# Mutating a minibinder against cysteine dioxygenase

The target is cysteine dioxygenase from Solirubrobacterales.

Target sequence: MTELELEELVRELAEDRSKWEHLVRHSREQREYVELHRDDDVAVWLICWMDEHDTGFHDHDLSSGAVAVAEGAVAEDRLALGGPPVTRVAHAGESFHFTAADIHRVRHCGDAPAVTIHAYSPPLWRMGAYEILPGGELRRHSLSYAEELRPLS

Starting binder sequence: MNLTEEDLAIVRAFIDEAVELADSRDDFRIRPEPGAVVFRVGDRTLVVPRSSRRIVEQIRRFLRRRR

Structure prediction before any mutation:
């Protein structure tokens, strides 16, 4: 699926509360994740945010994706060179997409808990975590998606 | 030691080619140097001169040799 098709999918799901509102769970200790759908082409997740929850800078390995905000707000920081990361805030009813090459961070913002719906195509297999080392060197470290995204049992 | 907007283009090209060749899963380091952007993947190094007009070809050759 293309990034624009993924964004349309997550926006439609976010607008239909009957599909997800009963699955929402918030924890101060960590983001909570629920897999809404998975097939060979796409995987869809519900993510619940509060407090200072933050993904760190990462990529999605070979997958493209999109995010829709169903409740509350999140901030997306995109890694830009020659300056600070570019930040946008997405509120309920808003969405964004990204390619496999994009490096970004998503974090909770505002006082109210947030709920987002994420889609990945192909389904997320691995991620890359990024660090800026002393001297400005950029390091990518590969992670399995199971290390960062744990399904609710 | 700032990565410029031009350096971002070189970094983006590297990531795009790695995704196409299914090599984006490797750990790597990216360092700007005078006249070049340097990529380290394992014990291998690619030096991309900022003046290069064959950036994509250099990157593809480097990534393909890992197969």
């Amino acid at each position: 699926m293309t990034e624009l098709e993924l964004e349309e999918l997550v926006r439609e799901l976010a607008e239909d509360r009957s599909k997800w509102e009963h699955l929402v769970r918030h924890s101060r200790e960590q983001r909570e994740y629920v897999e809404l759908h998975r097939d060979d082409d796409v995987a869809v997740w519900l993510i619940c945010w509060m407090d200072e929850h933050d993904t760190g800078f990462h990529d999605h390995d070979l997958s493209s994706g999109a995010v829709a905000v169903a409740e509350g707000a999140v901030a997306e920081d995109r890694l830009a060179l020659g300056g600070p990361p570019v930040t946008r805030v997405a509120h309920a009813g808003e969405s964004f997409h990204f390619t496999a090459a994009d490096i970004h961070r998503v974090r909770h913002c505002g006082d109210a808990p947030a709920v987002t719906i994420h889609a990945y195509s192909p389904p997320l297999w691995r991620m890359g975590a990024y660090e800026i080392l002393p001297g400005g060197e950029l390091r990518r470290h590969s992670l399995s998606y199971a290390e960062e995204l744990r399904p609710l049992s | 030691m700032n990565l410029t907007e031009e350096d971002l283009a070189i970094v983006r090209a590297f990531i795009d080619e790695a995704v196409e060749l299914a090599d984006s899963r490797d750990d790597f380091r990216i360092r700007p140097e005078p006249g070049a952007v340097v990529f380290r993947v394992g014990d291998r190094t690619l030096v991309v001169p900022r003046s290069s007009r064959r950036i994509v070809e250099q990157i593809r050759r480097f990534l393909r040799r890992r197969r």

All structures and binding effects here are computed rather than measured, so they may be mistaken.

## D26H

Binder D26 sits in a loop and hydrogen-bonds through its backbone to target R140. The histidine mutant is about level by the score, so the starting design remains the running best. H26 keeps the bond, probably because it needs no particular side chain.

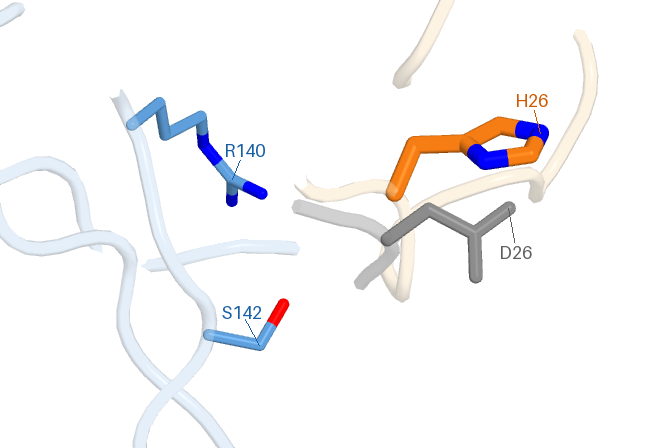
D26H beside target R140 and S142, with the old side chain gray, the new one orange and target residues blue. Here and below, any dashes link polar atoms that lie close in one sampled model; the text follows the consensus of the predictions, so the two can differ.

## D23V/D27E

In the same loop, D23 has no lasting target contact, while D27 rests against target H141 and hydrogen-bonds to the S142 backbone. The mutant is superior by the score and becomes the running best. V23 only grazes target L62, while E27 stays against H141 and forms a salt bridge with R139. Glutamate's extra reach may help, but neither mutation is tested alone.

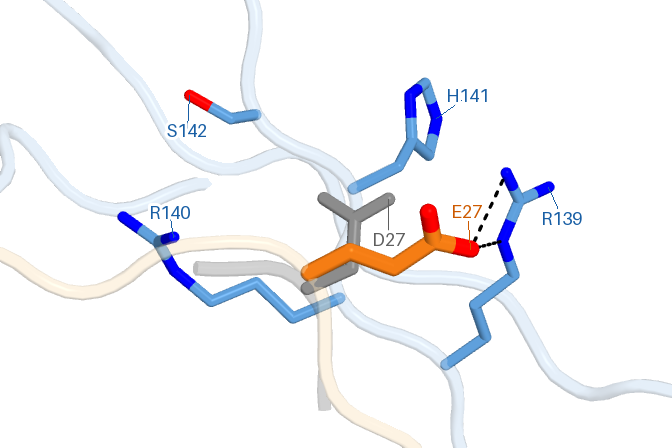
D27E with target R139, R140, H141 and S142.

## V23F/D26F/F28L

Binder V23 grazes target L62, and D26 now makes a salt bridge with target R126. F28, on the first strand, lies against target Y130 and R140. This mutant is expected to be a much weaker binder. The pose shifts, F23 finds no steady partner, and the salt bridge and Y130 contact disappear. Replacing an acid with an aromatic ring near two target arginines may contribute.

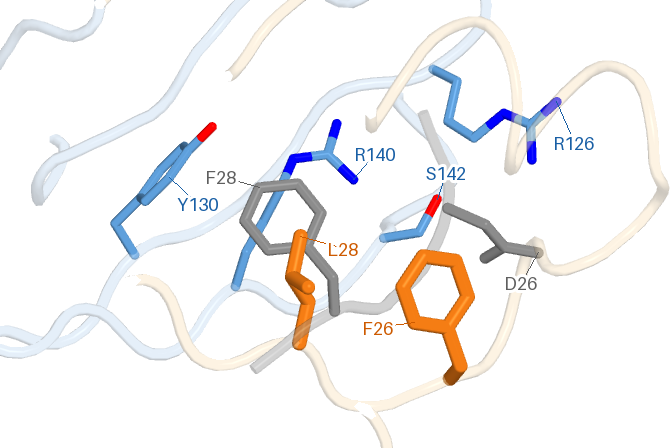
F28L and D26F with target R126, Y130, R140 and S142.

## M1H/R25K/F28D

Binder M1 brushes target G135 and G136. Loop residue R25 pairs with target D59 amid a network of hydrogen bonds, and F28 covers target Y130 and R140. The mutant is far inferior by the score. It cannot be placed reliably on the target, so its contacts are unknown, though losing the hydrophobic side chain at 28 is a plausible cost.

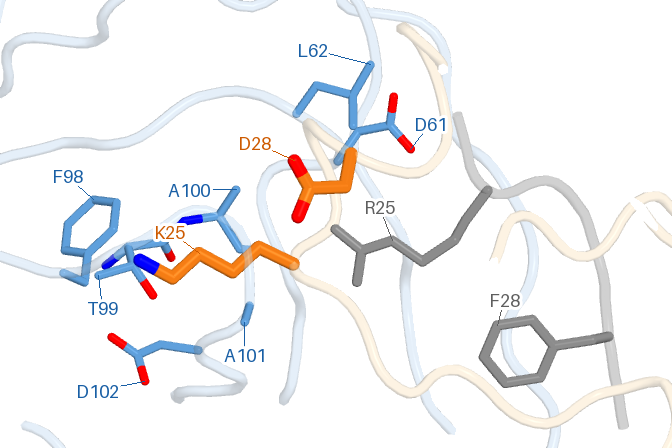
R25K and F28D, laid onto the earlier design's pose, near target D61, L62 and F98 to D102.

## S24H

The binder's loop residue S24 hydrogen-bonds to target D61 and R126. With histidine here, binding is predicted to be much weaker. H24 leans on target D61 and makes a backbone hydrogen bond to R140, but the serine's bonds are gone and the binder shifts. The ring may be too bulky for this polar spot.

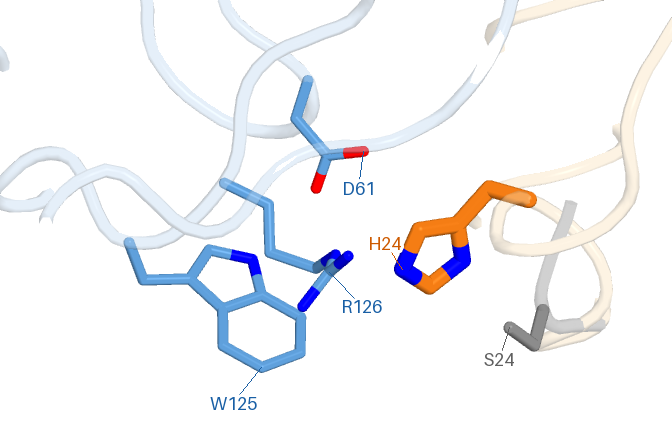
S24H near target D61, W125 and R126, with the old binder laid onto the new pose.

## R12M/I15F/D26W

On the binder's first helix, R12 forms a salt bridge with target D102, and I15 touches target A101 and I103. In the loop, D26 pairs with target R126. By the score, the mutant is inferior. Both salt bridges vanish, and in a shifted pose F15 meets target D59, D61, A101 and R140. The added packing probably fails to repay the lost charge pairs.

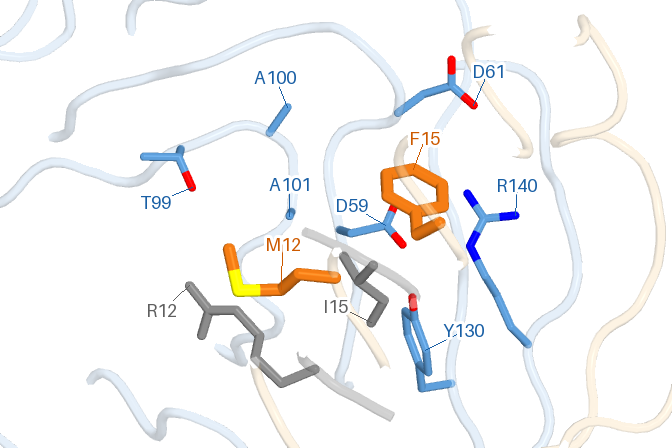
I15F and R12M with target residues including D59, D61, A101 and R140.

## F28I

Binder F28 lies against target Y130 and R140 and pairs its backbone with that of R140. The isoleucine mutant is expected to be a stronger binder and becomes the running best. I28 keeps both R140 interactions but gives up Y130. The binder resettles, bringing I15 onto target R140 and V19 onto target D61 and L62. A beta-branched side chain suits a strand and may favor this new seating.

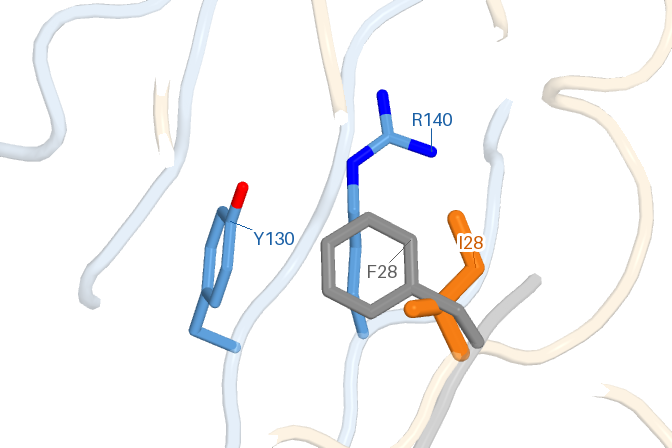
F28I with target Y130 and R140.

## L3V/E27Y/R31K

At the start of the helix, L3 holds target L81 through packing and a backbone hydrogen bond. Binder E27 and strand residue R31 form salt bridges with target R139 and E137, respectively. The mutant is far inferior by the score. No trustworthy pose emerges to explain this, although tyrosine cannot replace the negative charge at 27.

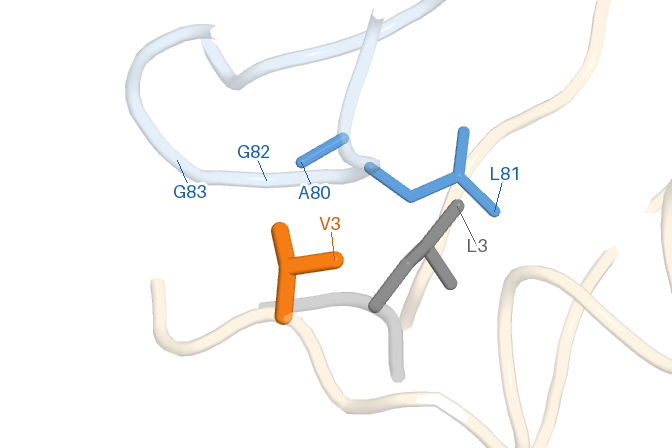
L3V with target A80, L81, G82 and G83.

## S24H on the I28 background

In the resettled pose, S24 hydrogen-bonds to target D61 and, through its backbone, to R140. Histidine is again expected to give a much weaker binder. H24 keeps both bonds, and only the packing of binder R29 against target R139 is lost. The contacts do not explain so large a drop.

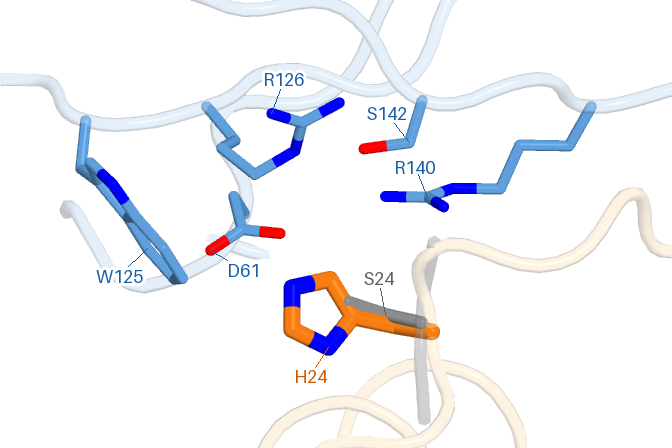
S24H with target D61, W125, R126, R140 and S142.

## S24H/R29A

Here S24, bonded to target D61 and R140, changes along with strand residue R29, which pairs with target E137 but lies near the like-charged R139. The result is far inferior by the score. H24 retains the bonds, while A29 only skims the target strand. S24H alone fares similarly, so this says little about R29A.

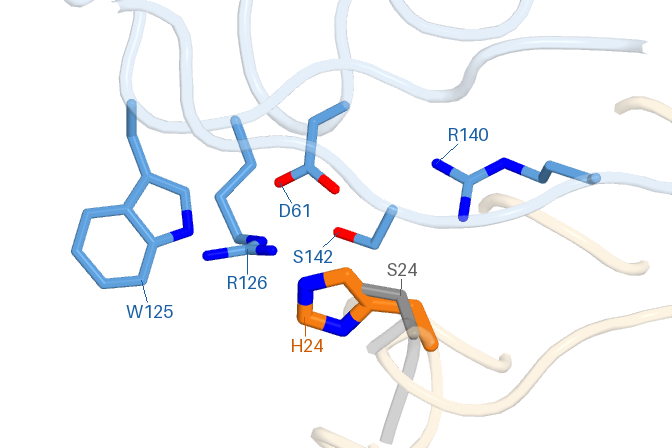
S24H in the double mutant, with target D61, W125, R126, R140 and S142.

## N2T/R25P

Near the binder's N terminus, N2 brushes target L81 and G82. R25 now lies against target R126, despite their shared positive charge. Much weaker binding is predicted for the mutant. T2 stays peripheral, the backbones of P25 and D26 bond to target S142, and binder S24 loses its bond to target R140. The rearranged loop is the likelier cause.

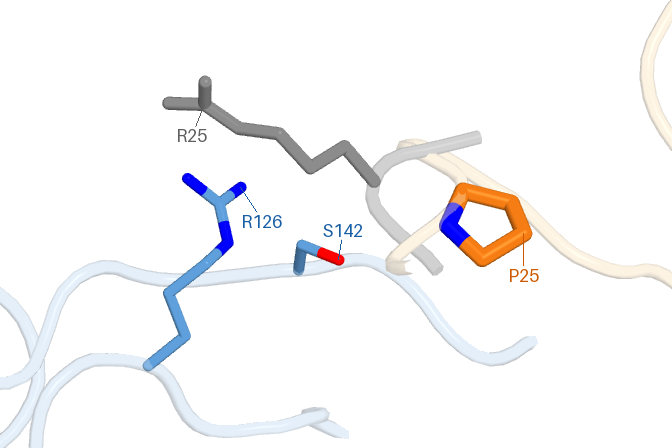
R25P in the double mutant, with target R126 and S142.

## R25P

This mutant changes only R25, the neighbor of target R126. It too is far inferior by the score. The same bonds to target S142 appear, and the bond from S24 to target R140 again breaks. Proline is thus enough to cause a large drop, perhaps because its ring restricts the loop's shape.

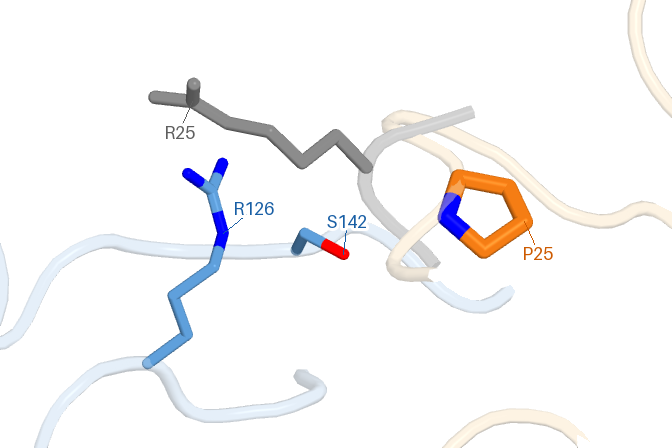
R25P alone, with target R126 and S142.

## R25V/D26H

Binder R25 rests on target R126, while D26 now only grazes target R140. The pair is expected to give a much weaker binder. V25 makes little contact, H26 pairs its backbone with target S142, and S24 loses its bonds to both target D61 and R140. Since the loop also changes without proline, arginine's long side chain may help position it.

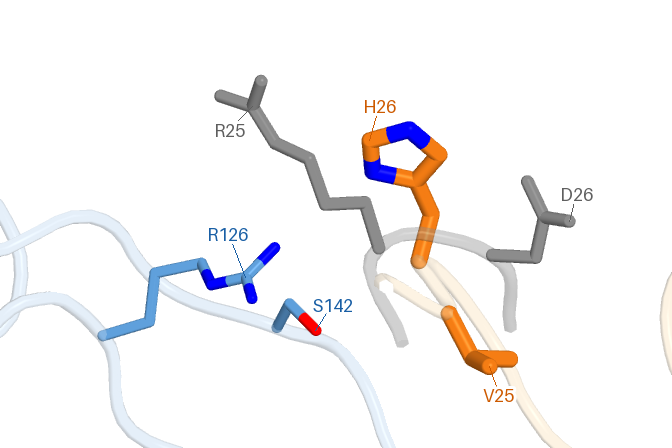
R25V and D26H with target R126 and S142.

## N2H/L8Y/R29G

Binder N2 and helix residue L8 lightly touch the target's L79 to G82 stretch, and R29 pairs with target E137. By the score, this mutant is far inferior. Y8 presses against target L79, P85 and L138, and the pose shifts, taking I15 off target R140 and V19 off target D61. Tyrosine may displace the helix, or glycine may loosen the strand.

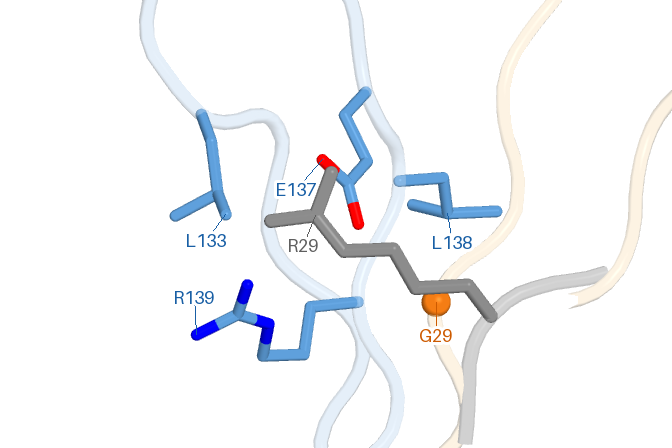
R29G with target L133, E137, L138 and R139.

## V19R

Helix residue V19 nestles against target D61 and L62. Arginine here is expected to make a weaker binder. R19 keeps both contacts and hydrogen-bonds to the D61 backbone, but forms no salt bridge. That bond may not cover the cost of confining a long, charged side chain.

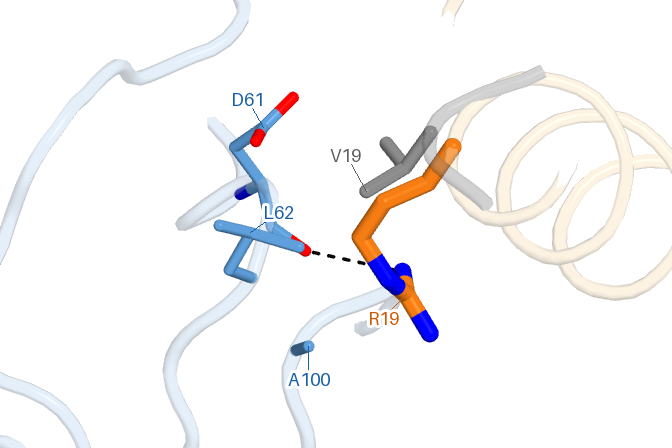
V19R with target D61, L62 and A100.

## T4G/D7Q/R29A

T4 and D7, early in the helix, have no lasting target contact, while R29 lies against target E137 and R139. The mutant is superior by the score and becomes the running best. All three new residues touch the target only lightly, and the salt bridges from R29 and R31 to target E137 disappear. Binder E27 gains a hydrogen bond to target H141, and P32 settles on target L81. Less repulsion from target R139 may help, but no single mutation can be credited.

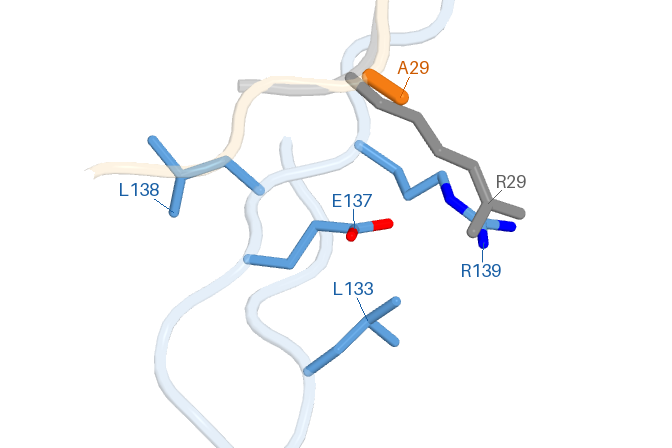
R29A with target L133, E137, L138 and R139.

## V19A

Binder V19 still sits against target D61 and L62. Shortening it to alanine is predicted to weaken binding greatly. A19 touches the same residues, so the contacts alone give no explanation. Valine may fill the space more snugly than either small alanine or long arginine.

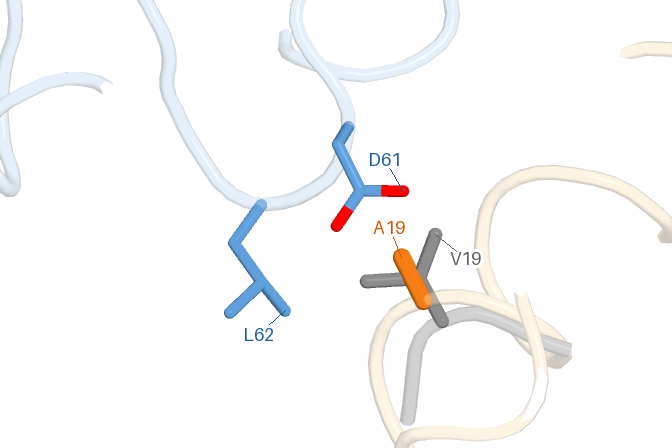
V19A with target D61 and L62.

## R12Q/S24H

Binder R12 touches target A101 and pairs with D102, while S24 bonds to target D61 and R140. The mutant is inferior by the score. Q12 keeps the packing but loses the salt bridge, and H24 retains both bonds. Histidine at 24 is unfavorable alone in earlier designs, so the cost of R12Q remains uncertain.

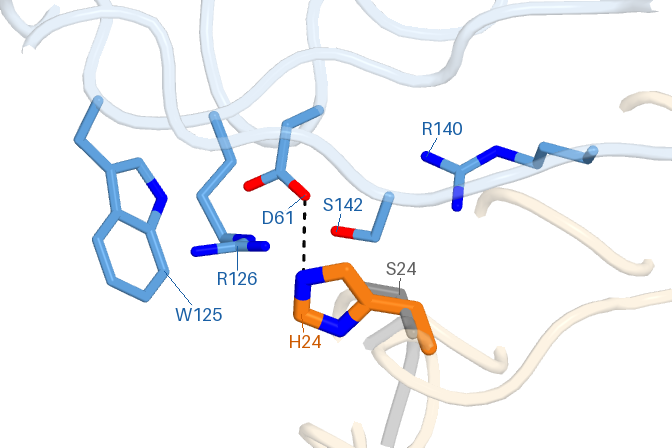
S24H in the R12Q/S24H mutant, with target D61, W125, R126, R140 and S142.

## T4G/D7Q/D23V/D27E/F28I/R29A

The overall best design carries these six mutations. It is far superior to the start by the score, and its interface is predicted with confidence.

Final sequence: MNLGEEQLAIVRAFIDEAVELAVSRDEIAIRPEPGAVVFRVGDRTLVVPRSSRRIVEQIRRFLRRRR

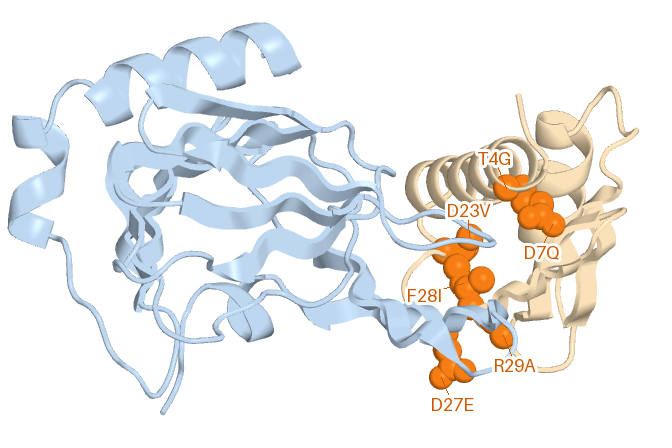
The final complex, with the target pale blue, the binder pale orange and the side chains that differ from the start as orange spheres.

## What this target wants from a binder

The predictions favor a binder strand whose I28 and I30 pair backbones with, and pack against, target R140 and L138. Isoleucine is preferred to phenylalanine at 28. Glutamate at 27, beside target H141, and alanine at 29 both fit, although each gains only alongside other mutations. Salt bridges to target E137 appear dispensable.

On the helix, the predictions favor medium-sized hydrophobic side chains: L8 against target L79 and L81, I15 against target R140, and V19 against target D61 and L62. The evidence is clearest at 19, where both alanine and arginine lose ground. Binder R12 adds a salt bridge to target D102, and P32 on the strand also covers target L81.

In the loop, they favor a small, polar serine at 24, bonded to target D61 and R140, and arginine at 25, even beside target R126. Histidine at 24 and proline at 25 are the clearest loop substitutions to avoid. Added aromatic bulk at 8 or 15 is also suspect, though it is tested only in combination.